Antibody Fv variants against a Bradyrhizobium DUF2188 domain-containing protein

The site on this DUF2188 domain-containing protein mixes acidic and basic side chains across strands and loops, with little hydrophobic surface. A binder has to replace the water around these groups while accommodating opposite charges that sit side by side. All structures and binding outcomes here are predicted, and none is measured.

Target sequence: MTKLPKYTLSHNDSRDRWELRQDKTRDLVKSFDTKADATAGGALSRALGKEGGSVKIEKISGGYQEERTFPRSADPRKSKG

Starting binder: VH: QVQLQQPGAELVRPGASVKLSCKASGYTFILHSMNWFKQRPDQGLEWIGRIFVAKGSAHYNQKFKDKAILTVDRSSSTAYMQLSSLTSEDSAVYYCTRAGKESSGGLEFAYWGQGTSVTVSS VL: DVVMTQTPLSLPVSLGDQASISCRSSQTLLDDDGKSYLHWYLQKPGQSPKLLIYKASNRASGVPDRFSGSGSGTDFTLKISRVEAEDLGVYFCSQDLGAVVTFGGGTKLEIK

This is the structural model for those sequences.
């Protein structure tokens, strides 16, 4: 059983966009117009797909705000975020 | 409801500076950026820059990096733009704007102030 | 910077006519989310710009359905199916995919 992958949603100030990146690889998974777009109804879940993951959401200032967990298929620990 | 209040006019002398205000209400000020535009009758709209209210960090169109300084006062929910070394080329209407939101995404520049007409005259 | 080119610069019409305004960008405005970051505004004399269409084809709230936007990538069109007096003014396209927001030069919709 593999651990859920970890991601960070952070603001790219230069582009004025929010970016979802995998913590380990730093790969860009998806960018969003606004934080609200990224955190609205299912947007992060759809971006992560079936593997799910844990997303650290930063403030616009760059500090920690919250973390949301998106379970993989059949993960009994699923928490809607 | 979202409102952005700007003074209607400013008359200034060449070489001086002016500080334009944009008072925001009807939303949580620190959660958004504030953007500024210049409009002259002969030259459509130009984006000056934006400031991220939470950080107080500003990003500029390079054309304006030596002309404009963007700041905020969080306690009064007011954004400011200071224009320096004024010339006749700075005579224009200046708008503050905020990006809007609709149900699943943002609308770009849905909320505009009424604009401040700056006249640079000796 | 992305250069936005609008045509025509002036569009004389009779009320009830269809109007069509073109906007072309020097770079693609299509992002990897499948959306084109091209927006349309109307500015009436003495007023602030008003958002009409966002992301190429979506009408903003309160905008009549006689307004429609189309196009993707670099070529975009705003159409007004039946021009009314309240539609007269200057139309601008804009893009915000790049770091610098840029606007087209405007198209003045006016009575013949």
């Amino acid at each position: 059983m593999t651990k859920l992958p970890k991601y960070t949603l952070s603001h790219n100030d230069s582009r004025d966009r929010w970016e979802l990146r995998q913590d380990k690889t730093r790969d860009l998974v998806k960018s969003f117009d606004t934080k609200a777009d990224a955190t609205a109804g299912g947007a992060l879940s759809r971006a992560l797909g079936k593997e799910g993951g844990s997303v650290k959401i930063e403030k616009i200032s760059g500090g920690y705000q919250e973390e949301r967990t998106f379970p993989r298929s059949a993960d009994p620990r699923k928490s809607k975020g | 409801q979202v409102q952005l209040q700007q003074p209607g006019a400013e008359l200034v002398r060449p070489g001086a500076s002016v500080k334009l205000s944009c008072k925001a209400s009807g939303y949580t000020f620190i959660l958004h950026s504030m953007n500024w535009f210049k409009q002259r009758p002969d030259q459509g709209l130009e984006w000056i820059g934006r400031i991220f209210v939470a950080k107080g960090s500003a990003h500029y169109n390079q054309k304006f990096k030596d002309k404009a300084i963007l700041t905020v006062d969080r306690s009064s929910s007011t954004a400011y733009m200071q224009l320096s070394s004024l010339t006749s080329e700075d005579s224009a209407v200046y708008y503050c704007t905020r990006a809007g939101k609709e149900s699943s995404g943002g609308l770009e520049f849905a909320y505009w102030g009424q604009g401040t007409s700056v006249t640079v005259s000796s | 910077d992305v250069v936005m080119t609008q045509t025509p610069l002036s569009l004389p019409v009779s009320l009830g006519d269809q109007a069509s305004i073109s906007c072309r960008s020097s770079q693609t405005l299509l992002d990897d989310d499948g959306k084109s970051y091209l927006h349309w505004y109307l500015q009436k004399p003495g007023q602030s710009p008003k958002l009409l269409i966002y992301k190429a084809s979506n009408r903003a709230s309160g905008v009549p359905d006689r307004f429609s936007g189309s196009g993707s990538g670099t070529d975009f069109t705003l159409k007004i199916s039946r021009v009314e007096a309240e539609d007269l003014g200057v139309y601008f396209c804009s893009q915000d995919l790049g770091a610098v927001v840029t606007f087209g030069g405007g198209t003045k919709l006016e009575i013949k």

Numbering is sequential along each chain and follows no antibody scheme. Binder residues are labelled heavy or light, and all others belong to the target. Each step edits the parent sequence, meaning the best design so far.

1. Heavy K55M replaces a CDR-H2 lysine that forms a salt bridge with Asp13, rests against Ser61 and hydrogen-bonds to the Ile60 backbone. The predicted result for K55M is a setback, and it is dropped. No reliable pose emerges. Methionine offers neither charge nor a side-chain donor, which probably explains the loss.

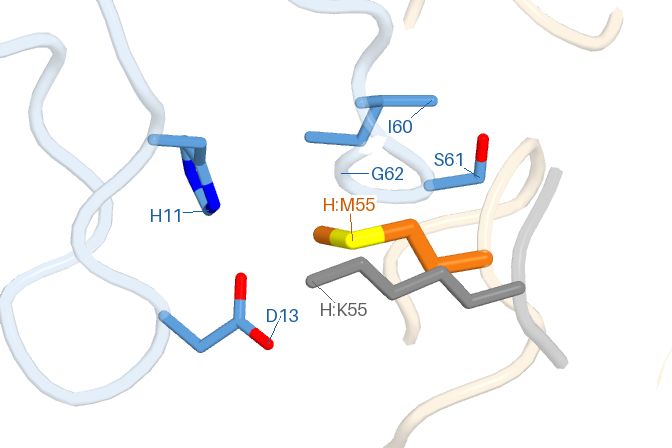
Heavy K55M is overlaid on the earlier pose near Asp13, Ile60 and Ser61, with the old side chain gray, the new one orange and target residues blue. Each close-up shows one of several predicted models, with close polar atoms joined by dashes; the discussion ignores those that don't recur across predictions.

2. Heavy G106A and light Y37R change a CDR-H3 glycine that grazes Asp33 and a CDR-L1 tyrosine lying against Arg17 and Asp33. Compared with the parent sequence, this binder shows a gain in predicted affinity, and both edits are kept. The alanine contacts Asp33, and the arginine forms a salt bridge with it despite lying near Arg17. Either contact could contribute.

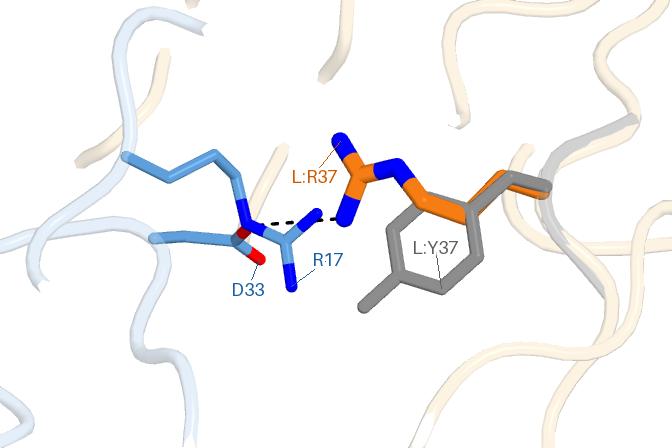
Light Y37R is shown beside Arg17 and Asp33, with the old binder overlaid on the new pose.

3. Heavy L31V, heavy S103Y and light R37Y alter a leucine touching Ile60, a serine grazing Asp37 and the arginine paired with Asp33. This variant is a weaker predicted binder than the parent sequence and is set aside. Its pose is uncertain. Removing the salt bridge may matter, but the edits cannot be separated.

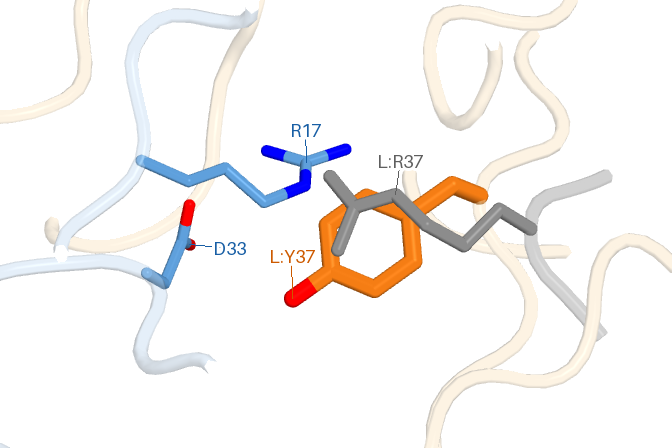
Light R37Y is shown with Arg17 and Asp33.

4. Heavy S33Y and heavy S57K replace serines that hydrogen-bond to Asp16 and Asp13, respectively. In this binder, the pair sharply reduces predicted binding and is dropped. The complex cannot be modelled confidently, though larger side chains may crowd these close polar contacts.

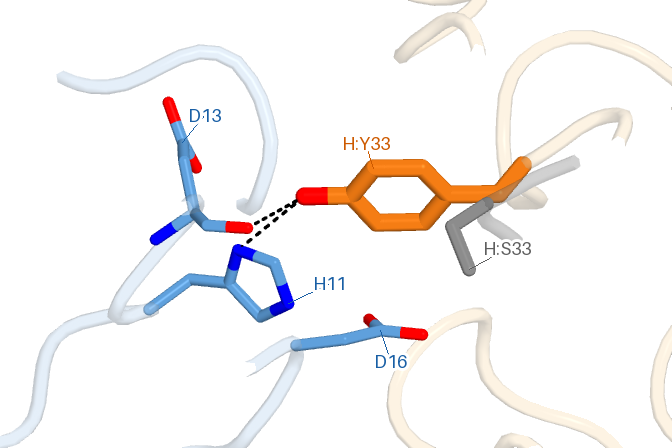
Heavy S33Y is shown with His11, Asp13 and Asp16.

5. Heavy K55R exchanges the lysine that pairs with Asp13 and touches Ser61. For this variant, predicted affinity improves greatly, and the edit is kept. Arginine retains both contacts and hydrogen-bonds to the backbones of His11, Ile60 and Ser61, while heavy Ala106 leaves Asp33. The broad guanidinium group probably helps by serving the carboxylate and backbone together.

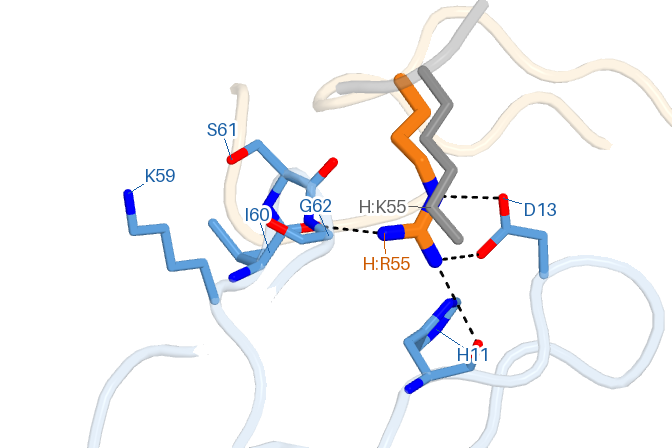
Heavy K55R is shown among His11, Asp13, Ile60 and Ser61.

6. Light D31L removes a CDR-L1 salt bridge to Arg17. If it is introduced, binding is expected to weaken, so the aspartate stays. Leucine only brushes Arg17 and Ser31, and light Asp32 loses its salt bridge to Lys30. A nonpolar group seems poorly suited to this basic patch.

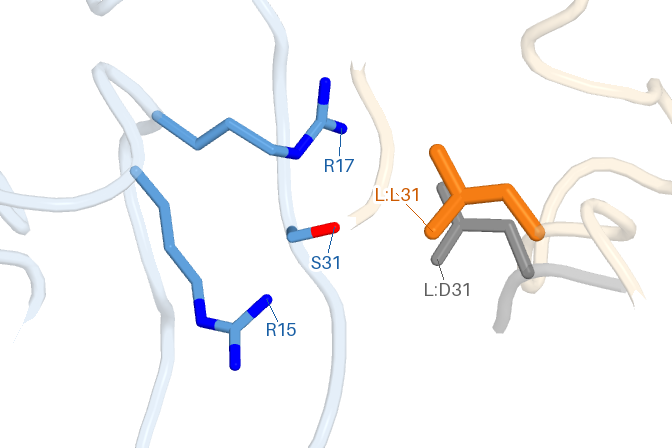
Light D31L is shown with Arg15, Arg17 and Ser31.

7. Heavy F52L replaces a CDR-H2 ring resting against His11, Asp13 and Ile60. In summary, F52L is a predicted setback and is not kept. Leucine reaches the same residues, but heavy Leu31 loses contact with Ile60. A flat aromatic face may fit this surface better than a branched chain.

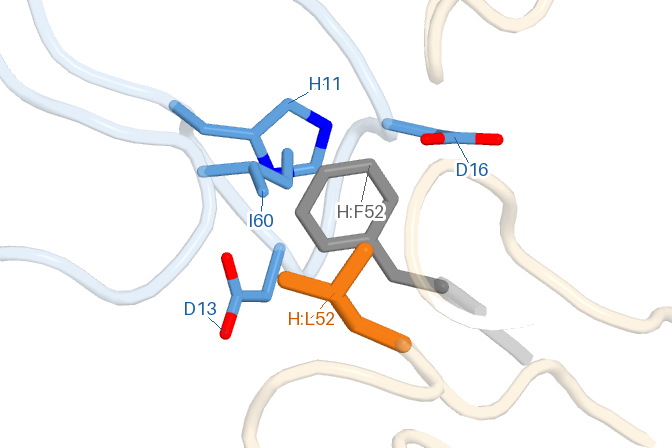
Heavy F52L is shown with His11, Asp13 and Ile60.

8. Heavy S33F, F52K and R55L change the serine bonded to Asp16, the ring against His11 and Ile60, and the arginine paired with Asp13. Relative to the parent sequence, this binder shows a large loss of computed affinity and is discarded. Phenylalanine touches Asp16 without a hydrogen bond, lysine pairs with Asp13, and leucine retains only Ser61. The replacement salt bridge apparently cannot offset lost hydrogen bonds and reduced packing around Ile60.

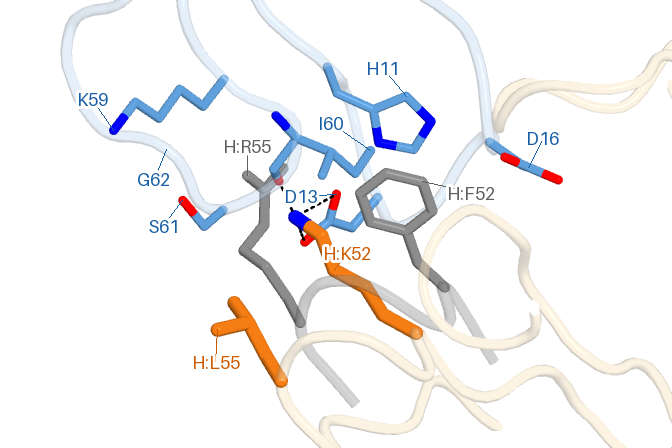
Heavy F52K and R55L are shown with His11, Asp13, Ile60 and Ser61.

9. Heavy F52W, A106G and L107N change the ring against His11, Asp13 and Ile60, an alanine with no steady contact, and a CDR-H3 leucine grazing Asp33. This variant is a stronger predicted binder than the parent sequence and replaces it. Tryptophan keeps the ring's contacts and hydrogen-bonds to the Ile60 backbone, asparagine bonds to the Asp16 backbone, and glycine skims Asp33. Heavy Ile30 also reaches Ile60, and heavy Lys101 engages Asp33 and Thr34. The added backbone bonds plausibly help, though no edit earns sole credit.

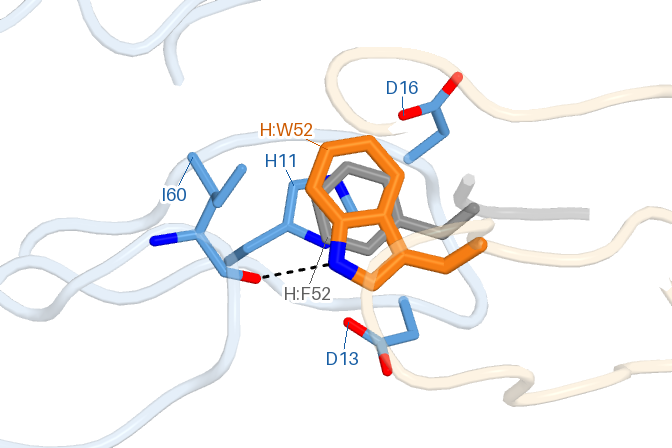
Heavy F52W is shown with His11, Asp13 and Ile60.

10. Heavy S33K replaces the CDR-H1 serine bonded to Asp16. In this binder, the edit greatly reduces modelled binding and is dropped. Lysine forms a salt bridge with Asp16 and a hydrogen bond to His11, but heavy Ile30 and heavy Leu31 both lose Ile60. The longer side chain probably disturbs the loop's fit, outweighing the charge match.

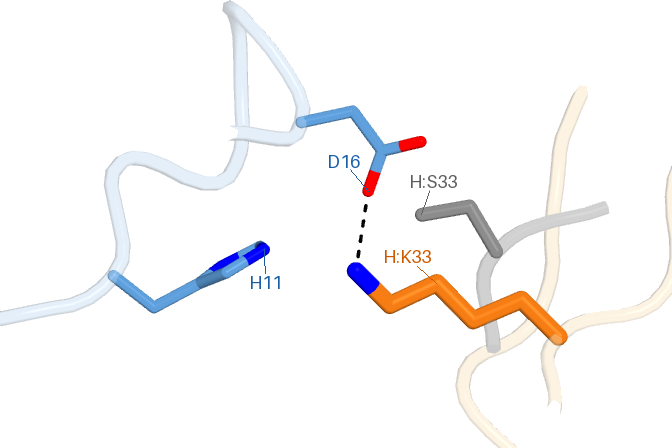
Heavy S33K is shown with His11 and Asp16.

11. Heavy G105R and light D32E change a glycine grazing Asp33 and an aspartate bonded to Lys30 and the Ser31 backbone. For this variant, predicted affinity holds about steady, and the parent sequence stays. The arginine's backbone bonds to Asp33, and glutamate pairs with Arg15. Light Asp33 takes over Lys30, while light Asp31 loses Arg17, so gains and losses seem to cancel.

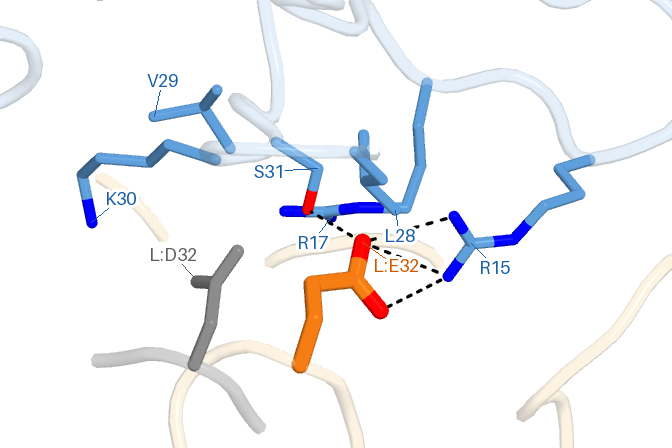
Light D32E is shown with Arg15, Leu28, Lys30 and Ser31.

12. Heavy W52Y swaps the ring that touches His11, Asp13 and Ile60 and bonds to the Ile60 backbone. If it is introduced, binding is expected to stay about the same, and tryptophan remains. Tyrosine reproduces these contacts, suggesting that either aromatic hydrogen-bond donor serves.

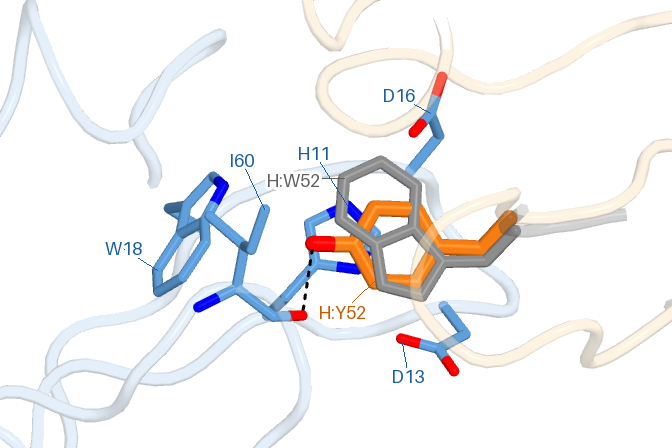
Heavy W52Y is shown with His11, Asp13, Trp18 and Ile60.

13. Heavy A54F enlarges a CDR-H2 alanine touching Ile60. The prediction for A54F is a neutral change, and it is not kept. Phenylalanine also reaches Ser61, and heavy Arg55 regains its bond to the Ile60 backbone. Heavy Trp52 loses its own bond there and heavy Ile30 leaves Ile60, which may offset the gains.

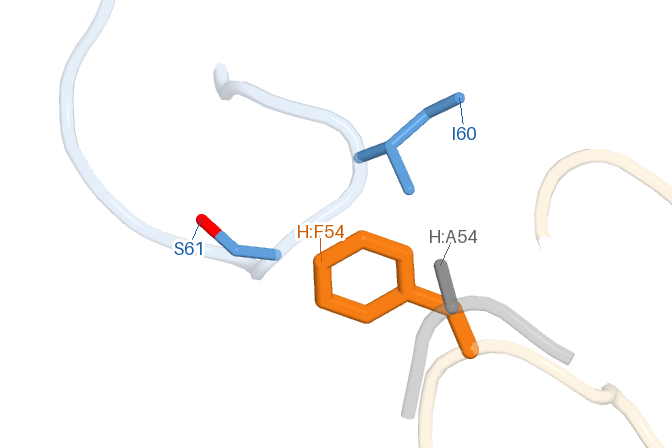
Heavy A54F is shown with Ile60 and Ser61.

14. Heavy S33H, heavy S57H and light D31N replace polar partners of Asp16, Asp13 and Arg17, respectively. Compared with the parent sequence, this binder shows a large loss of predicted affinity and is discarded. Heavy His33 still bonds to Asp16, but heavy His57 has no steady contact and light Asn31 only skims Arg17 and Ser31. Added bulk and lost charge may both contribute.

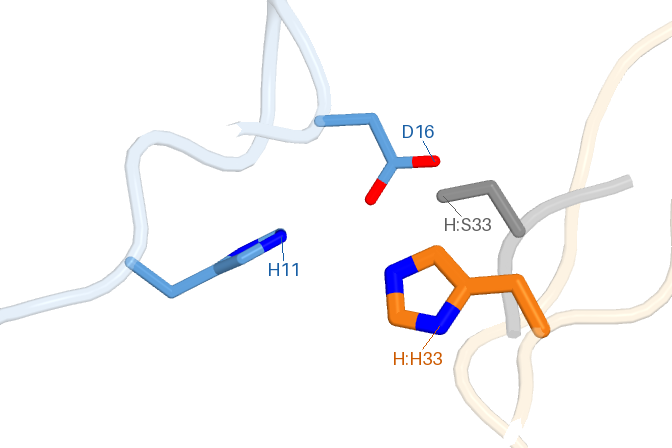
Heavy S33H is shown with His11 and Asp16.

15. Heavy A54F, heavy H59P and light A99D alter an alanine on Ile60, a histidine on Asp13 and Ser14, and a CDR-L3 alanine on Ser14 and Arg15. This variant is a far weaker predicted binder than the parent sequence and is dropped. Phenylalanine shifts to Ser61, proline keeps the histidine's partners, and aspartate pairs with Arg15. These contacts do not explain so large a loss. Since heavy A54F alone is neutral, the other edits or the combination are the likely cause.

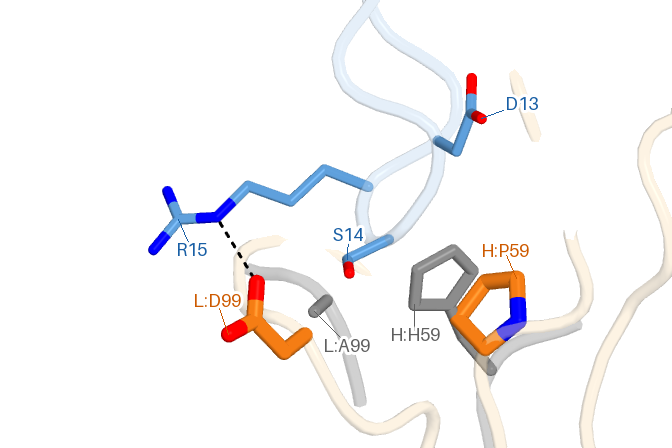
Heavy H59P and light A99D are shown with Asp13, Ser14 and Arg15.

16. Heavy S33R, heavy R55H and light D31T replace the serine bonded to Asp16 and the salt-bridge partners of Asp13 and Arg17. In this binder, the edits sharply reduce computed binding, and none is kept. No dependable pose is found, but crowding near Asp16 and lost charge pairs are plausible causes.

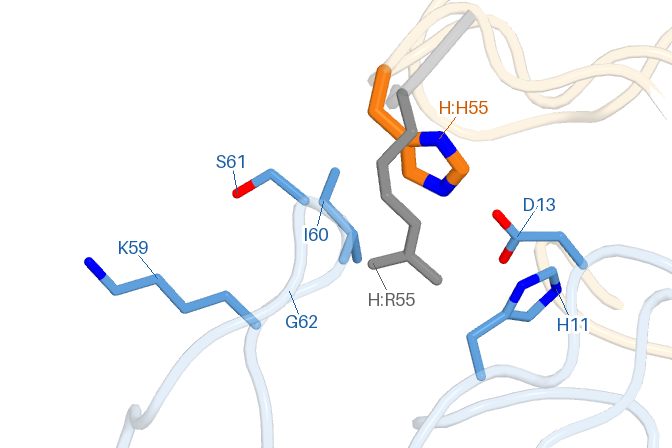
Heavy R55H is overlaid on the earlier pose near His11, Asp13, Ile60 and Ser61.

17. Heavy A54I, heavy H59F and light R37E change the alanine on Ile60, the histidine on Asp13 and Ser14, and the arginine paired with Asp33 beside Arg17. For this variant, predicted affinity holds roughly steady, and the parent sequence stays. Isoleucine touches Ile60 and Ser61, phenylalanine touches Ser14, and glutamate pairs with Arg17 while lying near Asp33. The reversal may be tolerated because either charge meets both attraction and repulsion here.

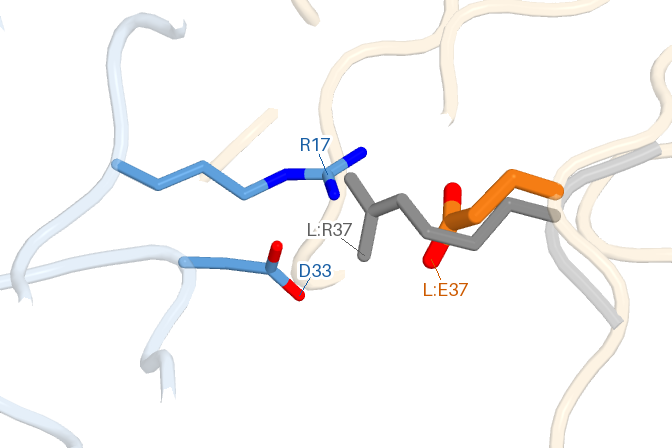
Light R37E is shown with Arg17 and Asp33.

The best design comes from step 9 and is predicted to bind far better than the start. It carries heavy F52W, K55R and L107N with light Y37R, while heavy position 106 is glycine again.

Final binder: VH: QVQLQQPGAELVRPGASVKLSCKASGYTFILHSMNWFKQRPDQGLEWIGRIWVARGSAHYNQKFKDKAILTVDRSSSTAYMQLSSLTSEDSAVYYCTRAGKESSGGNEFAYWGQGTSVTVSS VL: DVVMTQTPLSLPVSLGDQASISCRSSQTLLDDDGKSRLHWYLQKPGQSPKLLIYKASNRASGVPDRFSGSGSGTDFTLKISRVEAEDLGVYFCSQDLGAVVTFGGGTKLEIK

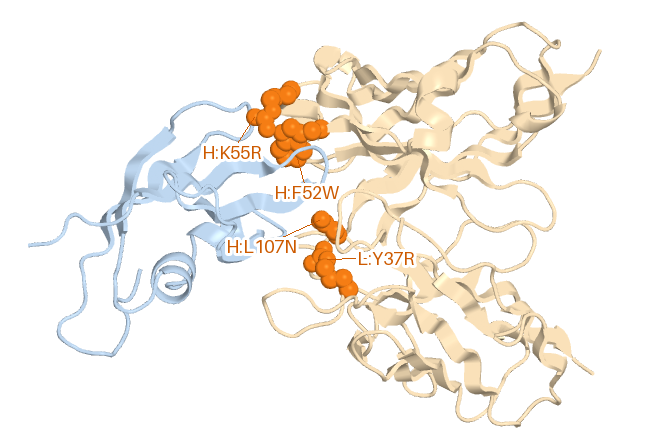
The final complex shows the target in pale blue and the binder in pale orange, with side chains that differ from the start as orange spheres.

The predictions favor a heavy chain that combines packing around Ile60 with polar contacts to Asp13, Asp16 and the target backbone. The clearest preferences are arginine at heavy 55, a small serine at heavy 33, and an aromatic ring at heavy 52, where tryptophan and tyrosine perform alike. Heavy Ser57, heavy Lys101 and heavy Asn107 add hydrogen bonds, although their separate contributions are untested.

On the light chain, the predictions favor aspartate at position 31 facing Arg17, while position 37 appears to accept either charge in the combinations tried. They argue against enlarging heavy Ser33, removing the ring at heavy 52, or neutralizing heavy 55 or light 31. A new salt bridge appears to be a poor trade when it costs the surrounding packing.